Nanobody design against a NifU domain protein

The target was a nitrogen-fixing NifU domain protein from Pseudomonadota: MPGCELRADMFNEIIVKNFSDPAFASELDEATASIEIGNPVCGDRIRVQLDVTDGLIKRARYQAWGCATSLATGNVFCACIDGKPLSVVLDTSNDDIETMLGELEPSQHHCLEMLRALFQWLKQIHAPAK

The starting binder was this nanobody, numbered sequentially along its chain: QVQLVESGGGLVQAGGSLRLSCAVSGRTFEVYEMGWFRQAPGKEREFVAGIGWFLDKTYVADSAKGRFTISRDNAKNSVYLQMDSLKPEDTALYYCAASTFVWLGTPFTEEDAYYWGQGTQVTVSS

Predicted complex (target, then binder):
Amino acid sequence: MPGCELRADMFNEIIVKNFSDPAFASELDEATASIEIGNPVCGDRIRVQLDVTDGLIKRARYQAWGCATSLATGNVFCACIDGKPLSVVLDTSNDDIETMLGELEPSQHHCLEMLRALFQWLKQIHAPAK
Amino acid sequence: QVQLVESGGGLVQAGGSLRLSCAVSGRTFEVYEMGWFRQAPGKEREFVAGIGWFLDKTYVADSAKGRFTISRDNAKNSVYLQMDSLKPEDTALYYCAASTFVWLGTPFTEEDAYYWGQGTQVTVSS
Repeated sequence: MPGCELRADMFNEIIVKNFSDPAFASELDEATASIEIGNPVCGDRIRVQLDVTDGLIKRARYQAWGCATSLATGNVFCACIDGKPLSVVLDTSNDDIETMLGELEPSQHHCLEMLRALFQWLKQIHAPAK
Repeated sequence: QVQLVESGGGLVQAGGSLRLSCAVSGRTFEVYEMGWFRQAPGKEREFVAGIGWFLDKTYVADSAKGRFTISRDNAKNSVYLQMDSLKPEDTALYYCAASTFVWLGTPFTEEDAYYWGQGTQVTVSS
């Protein structure tokens, strides 16, 4: 066996933690913003609901249907933004986003695409109606 | 609520061009994808073109590829359909539609569309 072999199907610690103990996996009643994103390659779906008041993300919650990495992705996203000012989370750099799920296998890269879409969505709600 | 208002339709000779506009107002942060559908008399409504409201994706139906171009201007909250090399079979009522669901990597479908405009007529004479 090669001495530098990485196991293709191993989940990294970030994915394992966020799949195993998904603190933000639930529905929100009366969310002020929501999105549902699907990936047609694997059929995975993530729905995120936010309670945003006066530029503060008071609560972020999600539901996911799909593989463990997709379920973990929703939790990582919500953990990143829950309880924070929207202006602060919008400062998240593309480099930071690309590392939030840890080292991903090629079969897991669709989850990074979903994560990028979720952060791009936050820009759409940055300046809510007066 | 999101409101969609189409404009730019009209009568044009075959081979001509038209540019349709769709102005978006209201709770625009609920809009994820925008697109155009059309319905000719006696036919079912069909997809023409779609564009991501905040994502970099565009799709054009096979019947319109190379002739129609979809674009957006987020500063003006508008989506445009540039229609070139028009044919009589392009005659239809053209609807702007908005989706509340994002399906990465594929065009949104009529079932994904949640908000609809009232339509603008395009008539192509031979």

All structures and effects described here are predictions from a structural model, plausible but untested by experiment.

The first variant changed the binder's phenylalanine 54 to serine. In the starting design, which served as the template, this CDR2 ring lay against Gln120, Trp121 and Gln124 on a target helix. The variant ranked lower and could not be placed reliably on the target. Serine is small and polar, and probably left uncovered the surface that the ring had buried.

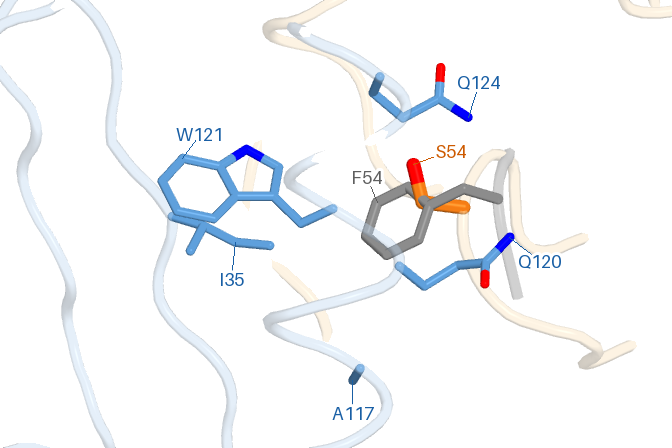
Phenylalanine 54 to serine, overlaid on the template's pose near target Gln120, Trp121 and Gln124, with the old side chain in gray, the new one in orange and target residues in blue. These views use one predicted model apiece and draw its polar contacts as dashes; a bond that most other predictions lack is treated as absent in the text.

The next variant combined phenylalanine 54 to leucine, leucine 55 to alanine, threonine 100 to valine and leucine 104 to phenylalanine. Beside Phe54, Leu55 touched the target's Ala117. In CDR3, Thr100 grazed target Glu36, while Leu104 rested on target Met114 and hydrogen-bonded to Gly38, backbone to backbone. The set was expected to hurt, and its binding mode was uncertain. Shrinking both CDR2 side chains may have weakened the hold on the helix, though no substitution could be blamed individually.

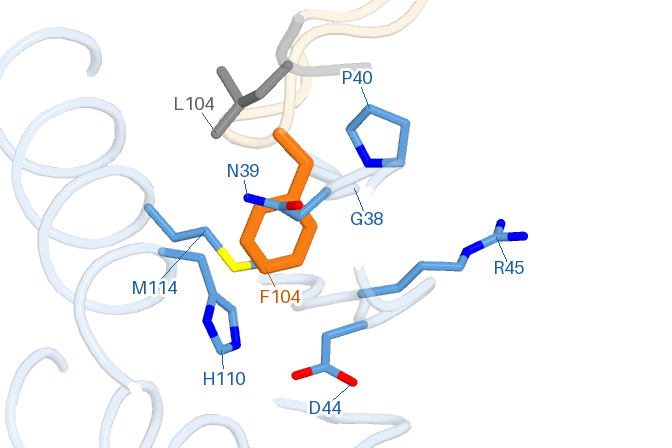
Leucine 104 to phenylalanine, overlaid on the template's pose near target Gly38, Pro40 and Met114.

Leucine 104 to phenylalanine was then paired with valine 102 to leucine. Val102 had touched the target's Ile37 and made main-chain hydrogen bonds with Glu36 and Gly38, much like neighboring strands in a sheet. This variant was predicted to bind more weakly, with no dependable pose. Larger side chains may have kept the two backbones apart.

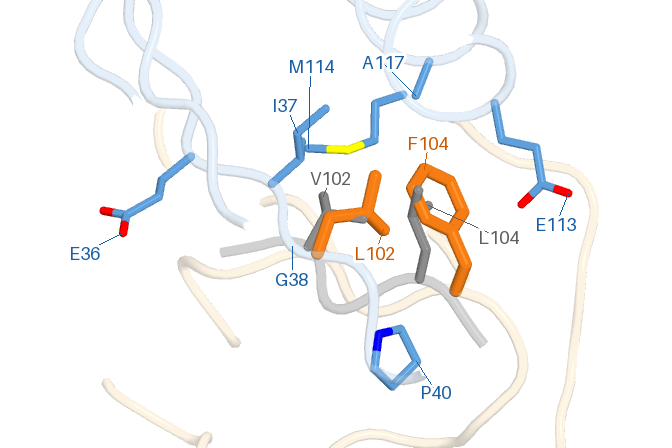
Valine 102 to leucine and leucine 104 to phenylalanine, with target Glu36, Ile37, Gly38 and Met114.

Another pair, leucine 55 to methionine and valine 102 to phenylalanine, altered the contacts with target Ala117 and Ile37, respectively. It ranked lower, and the model found no convincing complex. Crowding at position 102 was again plausible, although methionine's flexibility could also have contributed.

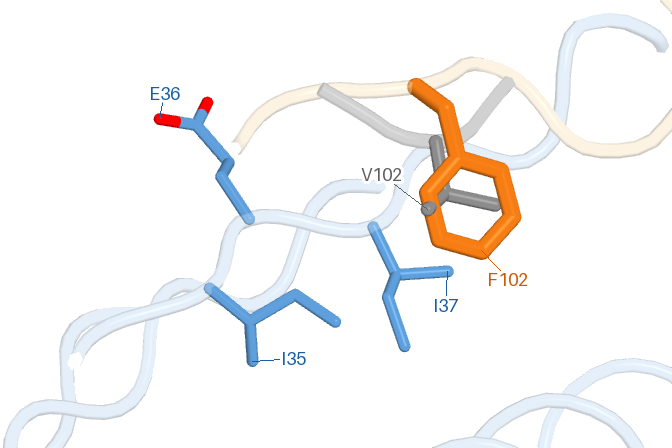
Valine 102 to phenylalanine, with target Ile35, Glu36 and Ile37.

Arginine 27 to lysine, tyrosine 32 to aspartate, phenylalanine 101 to aspartate and leucine 104 to arginine came together. Arg27 had no stable contact, but Tyr32 in CDR1 hydrogen-bonded to the backbone of target Ser34 and leaned on Ile35 and Trp121. Phe101 covered target Glu36, Ile37, Gly38 and Arg45, and Leu104 lay on Met114. The combination was predicted to diminish binding and left the pose unresolved. Charges are costly to bury, and here they replaced side chains that packed into the interface.

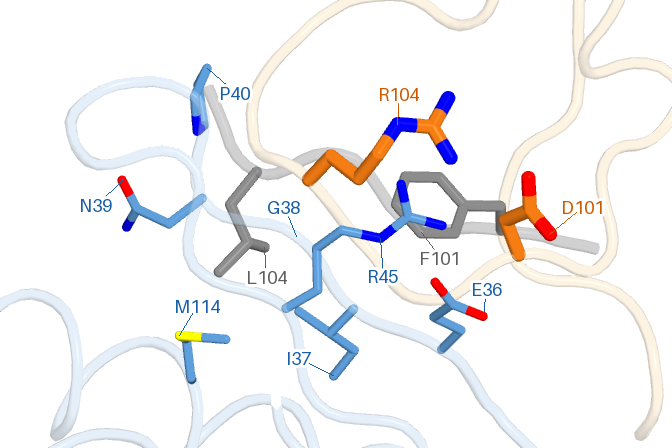
Phenylalanine 101 to aspartate and leucine 104 to arginine, overlaid on the template's pose near target Glu36, Ile37, Arg45 and Met114.

Glycine 105 to isoleucine changed a CDR3 residue with no lasting target contact. The substitution was expected to hurt, and the docking became uncertain. A bulky, branched residue may have prevented a bend that the loop needed.

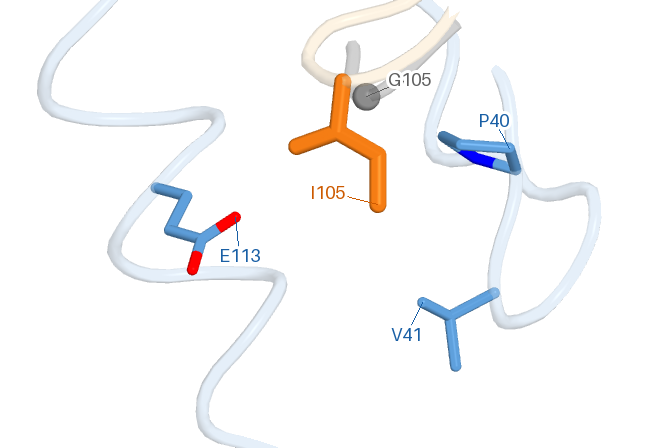
Glycine 105 to isoleucine, with target Pro40, Val41 and Glu113.

Tyrosine 32 to asparagine was tried with threonine 100 to serine. The tyrosine had contacted target Ser34, Ile35 and Trp121, and the threonine had only brushed Glu36. This variant ranked far higher and became the template. Asn32 kept the Ser34 bond and Ile35 contact and now hydrogen-bonded to Trp121, while Ser100 paired its backbone with that of target Glu36. The binder's Phe29 also reached target Ala33, although Val102 lost its packing on Ile37. The smaller side chains probably let the loops settle closer to the target strand, but their contributions could not be separated.

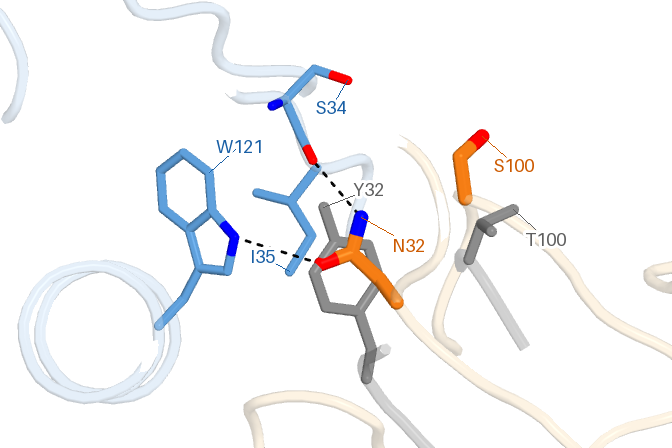
Tyrosine 32 to asparagine and threonine 100 to serine, with target Ser34, Ile35 and Trp121.

Lysine 57 to threonine affected a CDR2 residue that did not consistently touch the target. The variant ranked lower. Threonine made no steady contact either, so the interface offered no explanation.

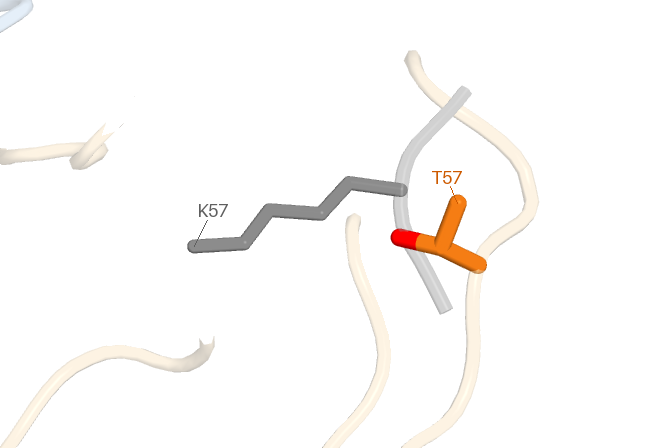
Lysine 57 to threonine, with no target residue close enough to show.

Asparagine 32 to methionine replaced the residue hydrogen-bonded to target Ser34 and Trp121. Predicted binding was much weaker, and no reliable pose emerged. Methionine lacks the polar groups of asparagine and tyrosine, which suggested that hydrogen bonding mattered at this position.

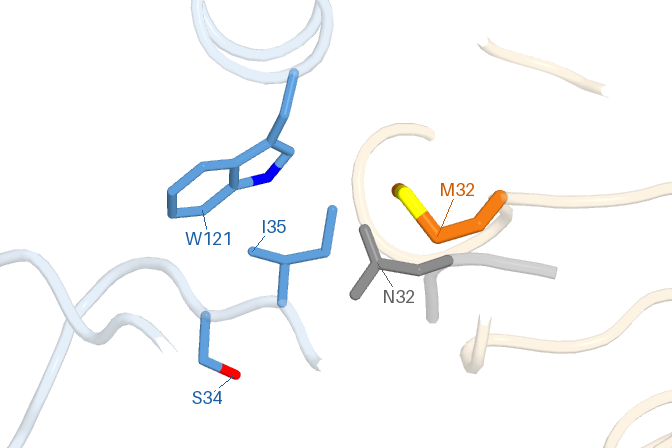
Asparagine 32 to methionine, with target Ser34, Ile35 and Trp121.

Threonine 106 to alanine trimmed a CDR3 side chain resting on the target's Pro40. It was predicted to boost binding and was carried into the template. Alanine still touched Pro40, and the binder's Leu104 gained a contact with target Ile37. A methyl group apparently sufficed against the proline ring and may have let the loop sit more snugly.

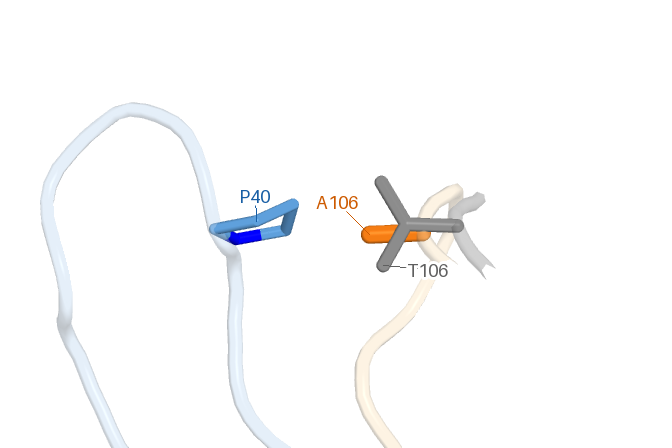
Threonine 106 to alanine, with target Pro40.

The following variant made the substitutions phenylalanine 54 to tyrosine, leucine 55 to phenylalanine, serine 100 to glycine and glycine 105 to serine. By now Phe54 lay on target Trp121, Gln124 and Ile125, and Leu55 on Ala117, Gln120 and Trp121. Ser100 bonded to target Glu36 through its backbone, and Gly105 had no stable partner. The ranking was essentially unchanged, so the template stayed. Tyr54 and Gly100 preserved the old contacts, Phe55 added target Ile35, Ser105 skimmed Pro40, and Leu104 reached target Glu113. The helix face seemed to accept either ring at 54, and the main-chain bond at 100 needed no side chain.

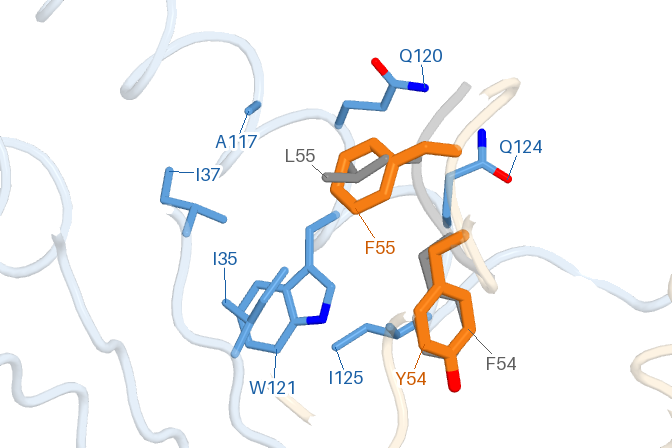
Phenylalanine 54 to tyrosine and leucine 55 to phenylalanine, with target Ile35, Ala117, Trp121, Gln124 and Ile125.

Leucine 55 to valine and phenylalanine 101 to asparagine shortened the side chains covering the target's helix and its Glu36 to Gly38 stretch, respectively. The variant ranked far lower. Val55 retained only target Ala117, and Asn101 hardly reached Glu36. New contacts from the binder's Asp56 to target Gln120, and from its Trp103 to target Arg45, apparently could not offset the lost packing.

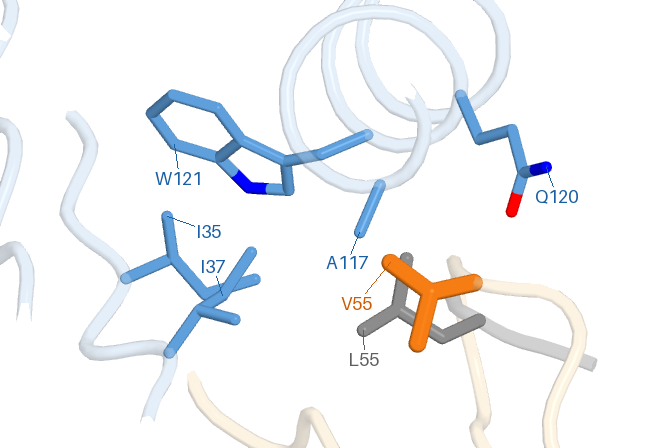
Leucine 55 to valine, with target Ala117, Gln120 and Trp121.

Leucine 55 to valine appeared again with phenylalanine 101 to proline, valine 102 to threonine and alanine 106 to aspartate. The original residues engaged the target's helix, the strand around Ile37, the backbone of Glu36 and Gly38, and Pro40, in that order. This design was predicted to bind much more weakly. Thr102 and Asp106 kept their partners, but Val55 made only glancing contacts and Pro101 touched only target Glu36. The hydrogen bonds from Asn32 to target Ser34 and from Ser100 to target Glu36 disappeared, perhaps because proline distorted the loop.

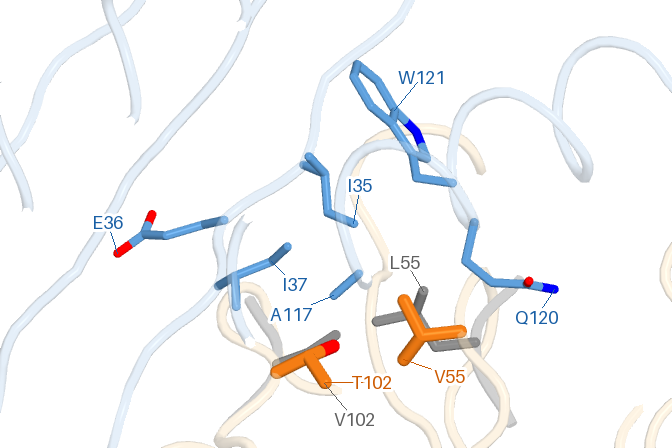
Leucine 55 to valine and valine 102 to threonine, with target Ile35, Glu36, Ile37 and Ala117.

Phenylalanines 54 and 101, which covered target Trp121 and Ile37 respectively, were each changed to histidine, alongside leucine 55 to phenylalanine on the helix and serine 100 to glycine beside target Glu36. The set was expected to hurt. His54 kept the helix contacts, while His101 hydrogen-bonded to target Glu36 and still touched Arg45 but lost Ile37 and Gly38. Since Phe55 and Gly100 had been tolerated in an earlier combination, the more polar histidine rings were the likelier cause.

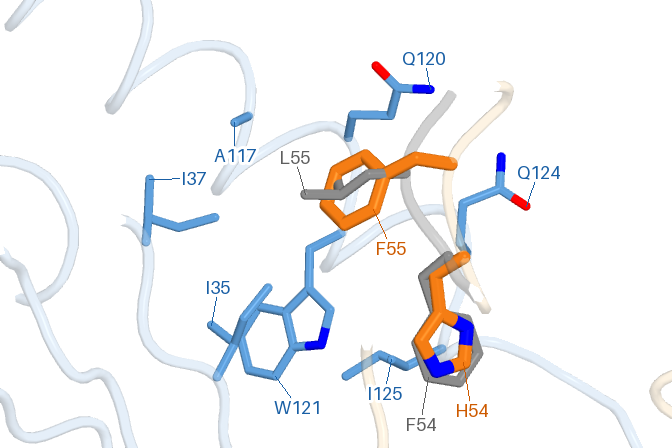
Phenylalanine 54 to histidine and leucine 55 to phenylalanine, with target Ile35, Ala117, Trp121 and Gln124.

Leucine 55 to tyrosine and phenylalanine 101 to valine again altered the residues over target Ala117 and Ile37. The variant ranked lower. Tyr55 lost target Trp121, Val101 touched only Glu36, and the binder's Leu104 left Ala117. Val102 picked up target Ile35 and Ile37, and Trp103 reached Arg45, but this probably did not replace the broad coverage of the Phe101 ring.

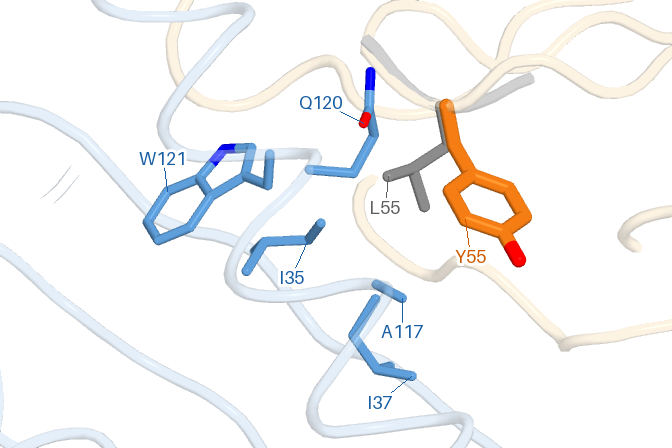
Leucine 55 to tyrosine, with target Ala117, Gln120 and Trp121.

The binder's tyrosine 114, a CDR3 residue with no persistent target contact, was changed to aspartate. Predicted binding stayed about level, and the template was retained. Aspartate also stayed clear of the target, consistent with the lack of effect.

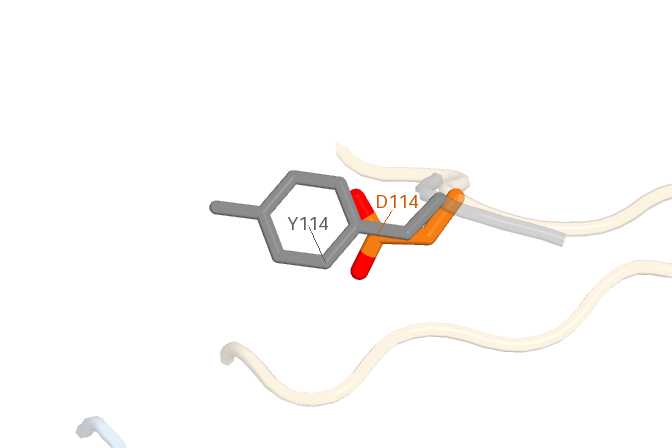
Tyrosine 114 to aspartate, with no target residue within drawing range.

Phenylalanine 29 to glutamate, aspartate 56 to glutamine, phenylalanine 101 to glutamate and glycine 105 to methionine were combined. Phe29 had rested on target Thr32 and Ala33, and Phe101 on the strand around Ile37; Asp56 grazed target Gln120, and Gly105 made no firm contact. The variant was predicted to diminish binding sharply and had no trustworthy pose. Replacing packed rings with acids, one beside the target's own Glu36, was a likely cause, though bulk at 105 may have contributed.

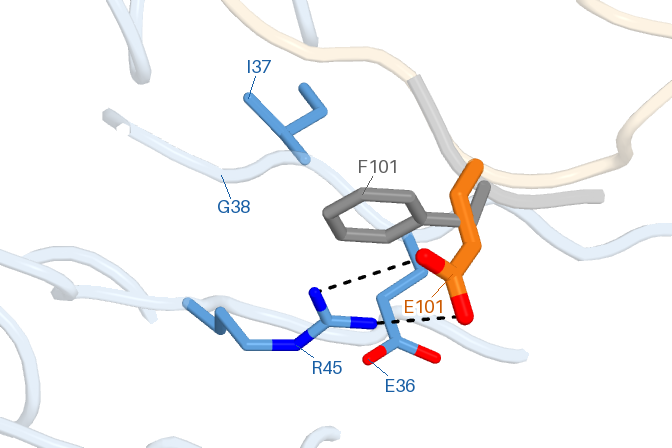
Phenylalanine 101 to glutamate, with target Glu36, Ile37, Gly38 and Arg45.

Threonine 28 to isoleucine, tryptophan 53 to leucine, threonine 109 to arginine and tyrosine 114 to aspartate all changed binder residues without steady target contacts. The variant was predicted to bind more tightly and became the template. None of the new residues engaged the target, so contacts did not explain the gain. Asp114 alone had been neutral, which pointed to the other substitutions or to the combination.

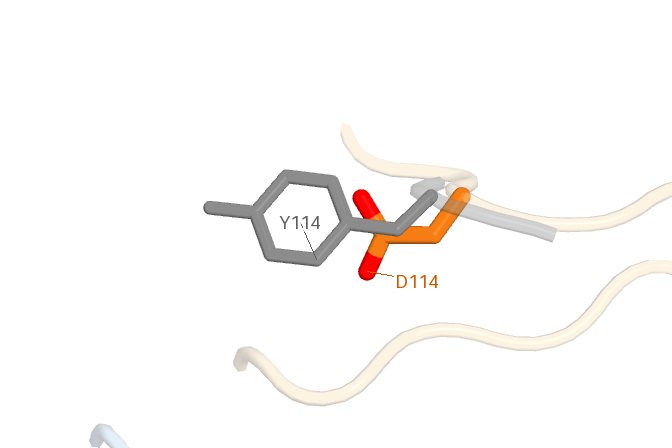
Tyrosine 114 to aspartate within the combined variant, with no target residue near enough to draw.

That design was the best overall, ranking far higher than the start with a confidently predicted interface. It carried Ile28, Asn32, Leu53, Ser100, Ala106, Arg109 and Asp114.

Its sequence was: QVQLVESGGGLVQAGGSLRLSCAVSGRIFEVNEMGWFRQAPGKEREFVAGIGLFLDKTYVADSAKGRFTISRDNAKNSVYLQMDSLKPEDTALYYCAASSFVWLGAPFREEDADYWGQGTQVTVSS

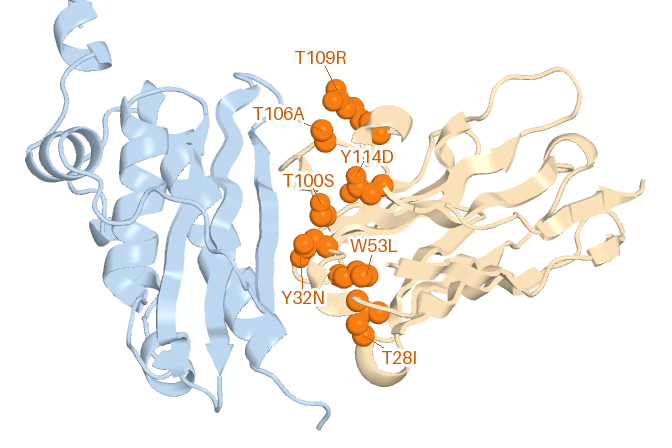
The final complex, with the target in pale blue, the binder in pale orange and side chains that differ from the start as orange spheres.

The predictions favored a binder that paired with the target's exposed strand and covered the adjacent helix with hydrophobic side chains. Along the strand, the binder's Val102 and Leu104 supplied backbone hydrogen bonds to target Glu36 and Gly38, with Phe101 spanning Glu36 to Gly38 and Arg45. Phe29 covered target Thr32 and Ala33, and Trp103, never varied, covered Gly38 to Pro40 and Gly43. Position 32 did best as asparagine, a small, neutral partner for the target's Ser34 backbone, accompanied by a small residue at 100. Alanine at 106 suited target Pro40. On the helix, the model preferred phenylalanine or tyrosine at 54 over target Trp121, Gln124 and Ile125, leucine or phenylalanine at 55 over Ala117, and leucine at 104 against Met114.

The predictions disfavored serine at 54, methionine at 32 and bulk at 105. They also went against every variant that replaced Phe101, shortened Leu55, enlarged Val102 or Leu104, or put a charge in place of a packed hydrophobic residue, although those substitutions were only tested in combinations.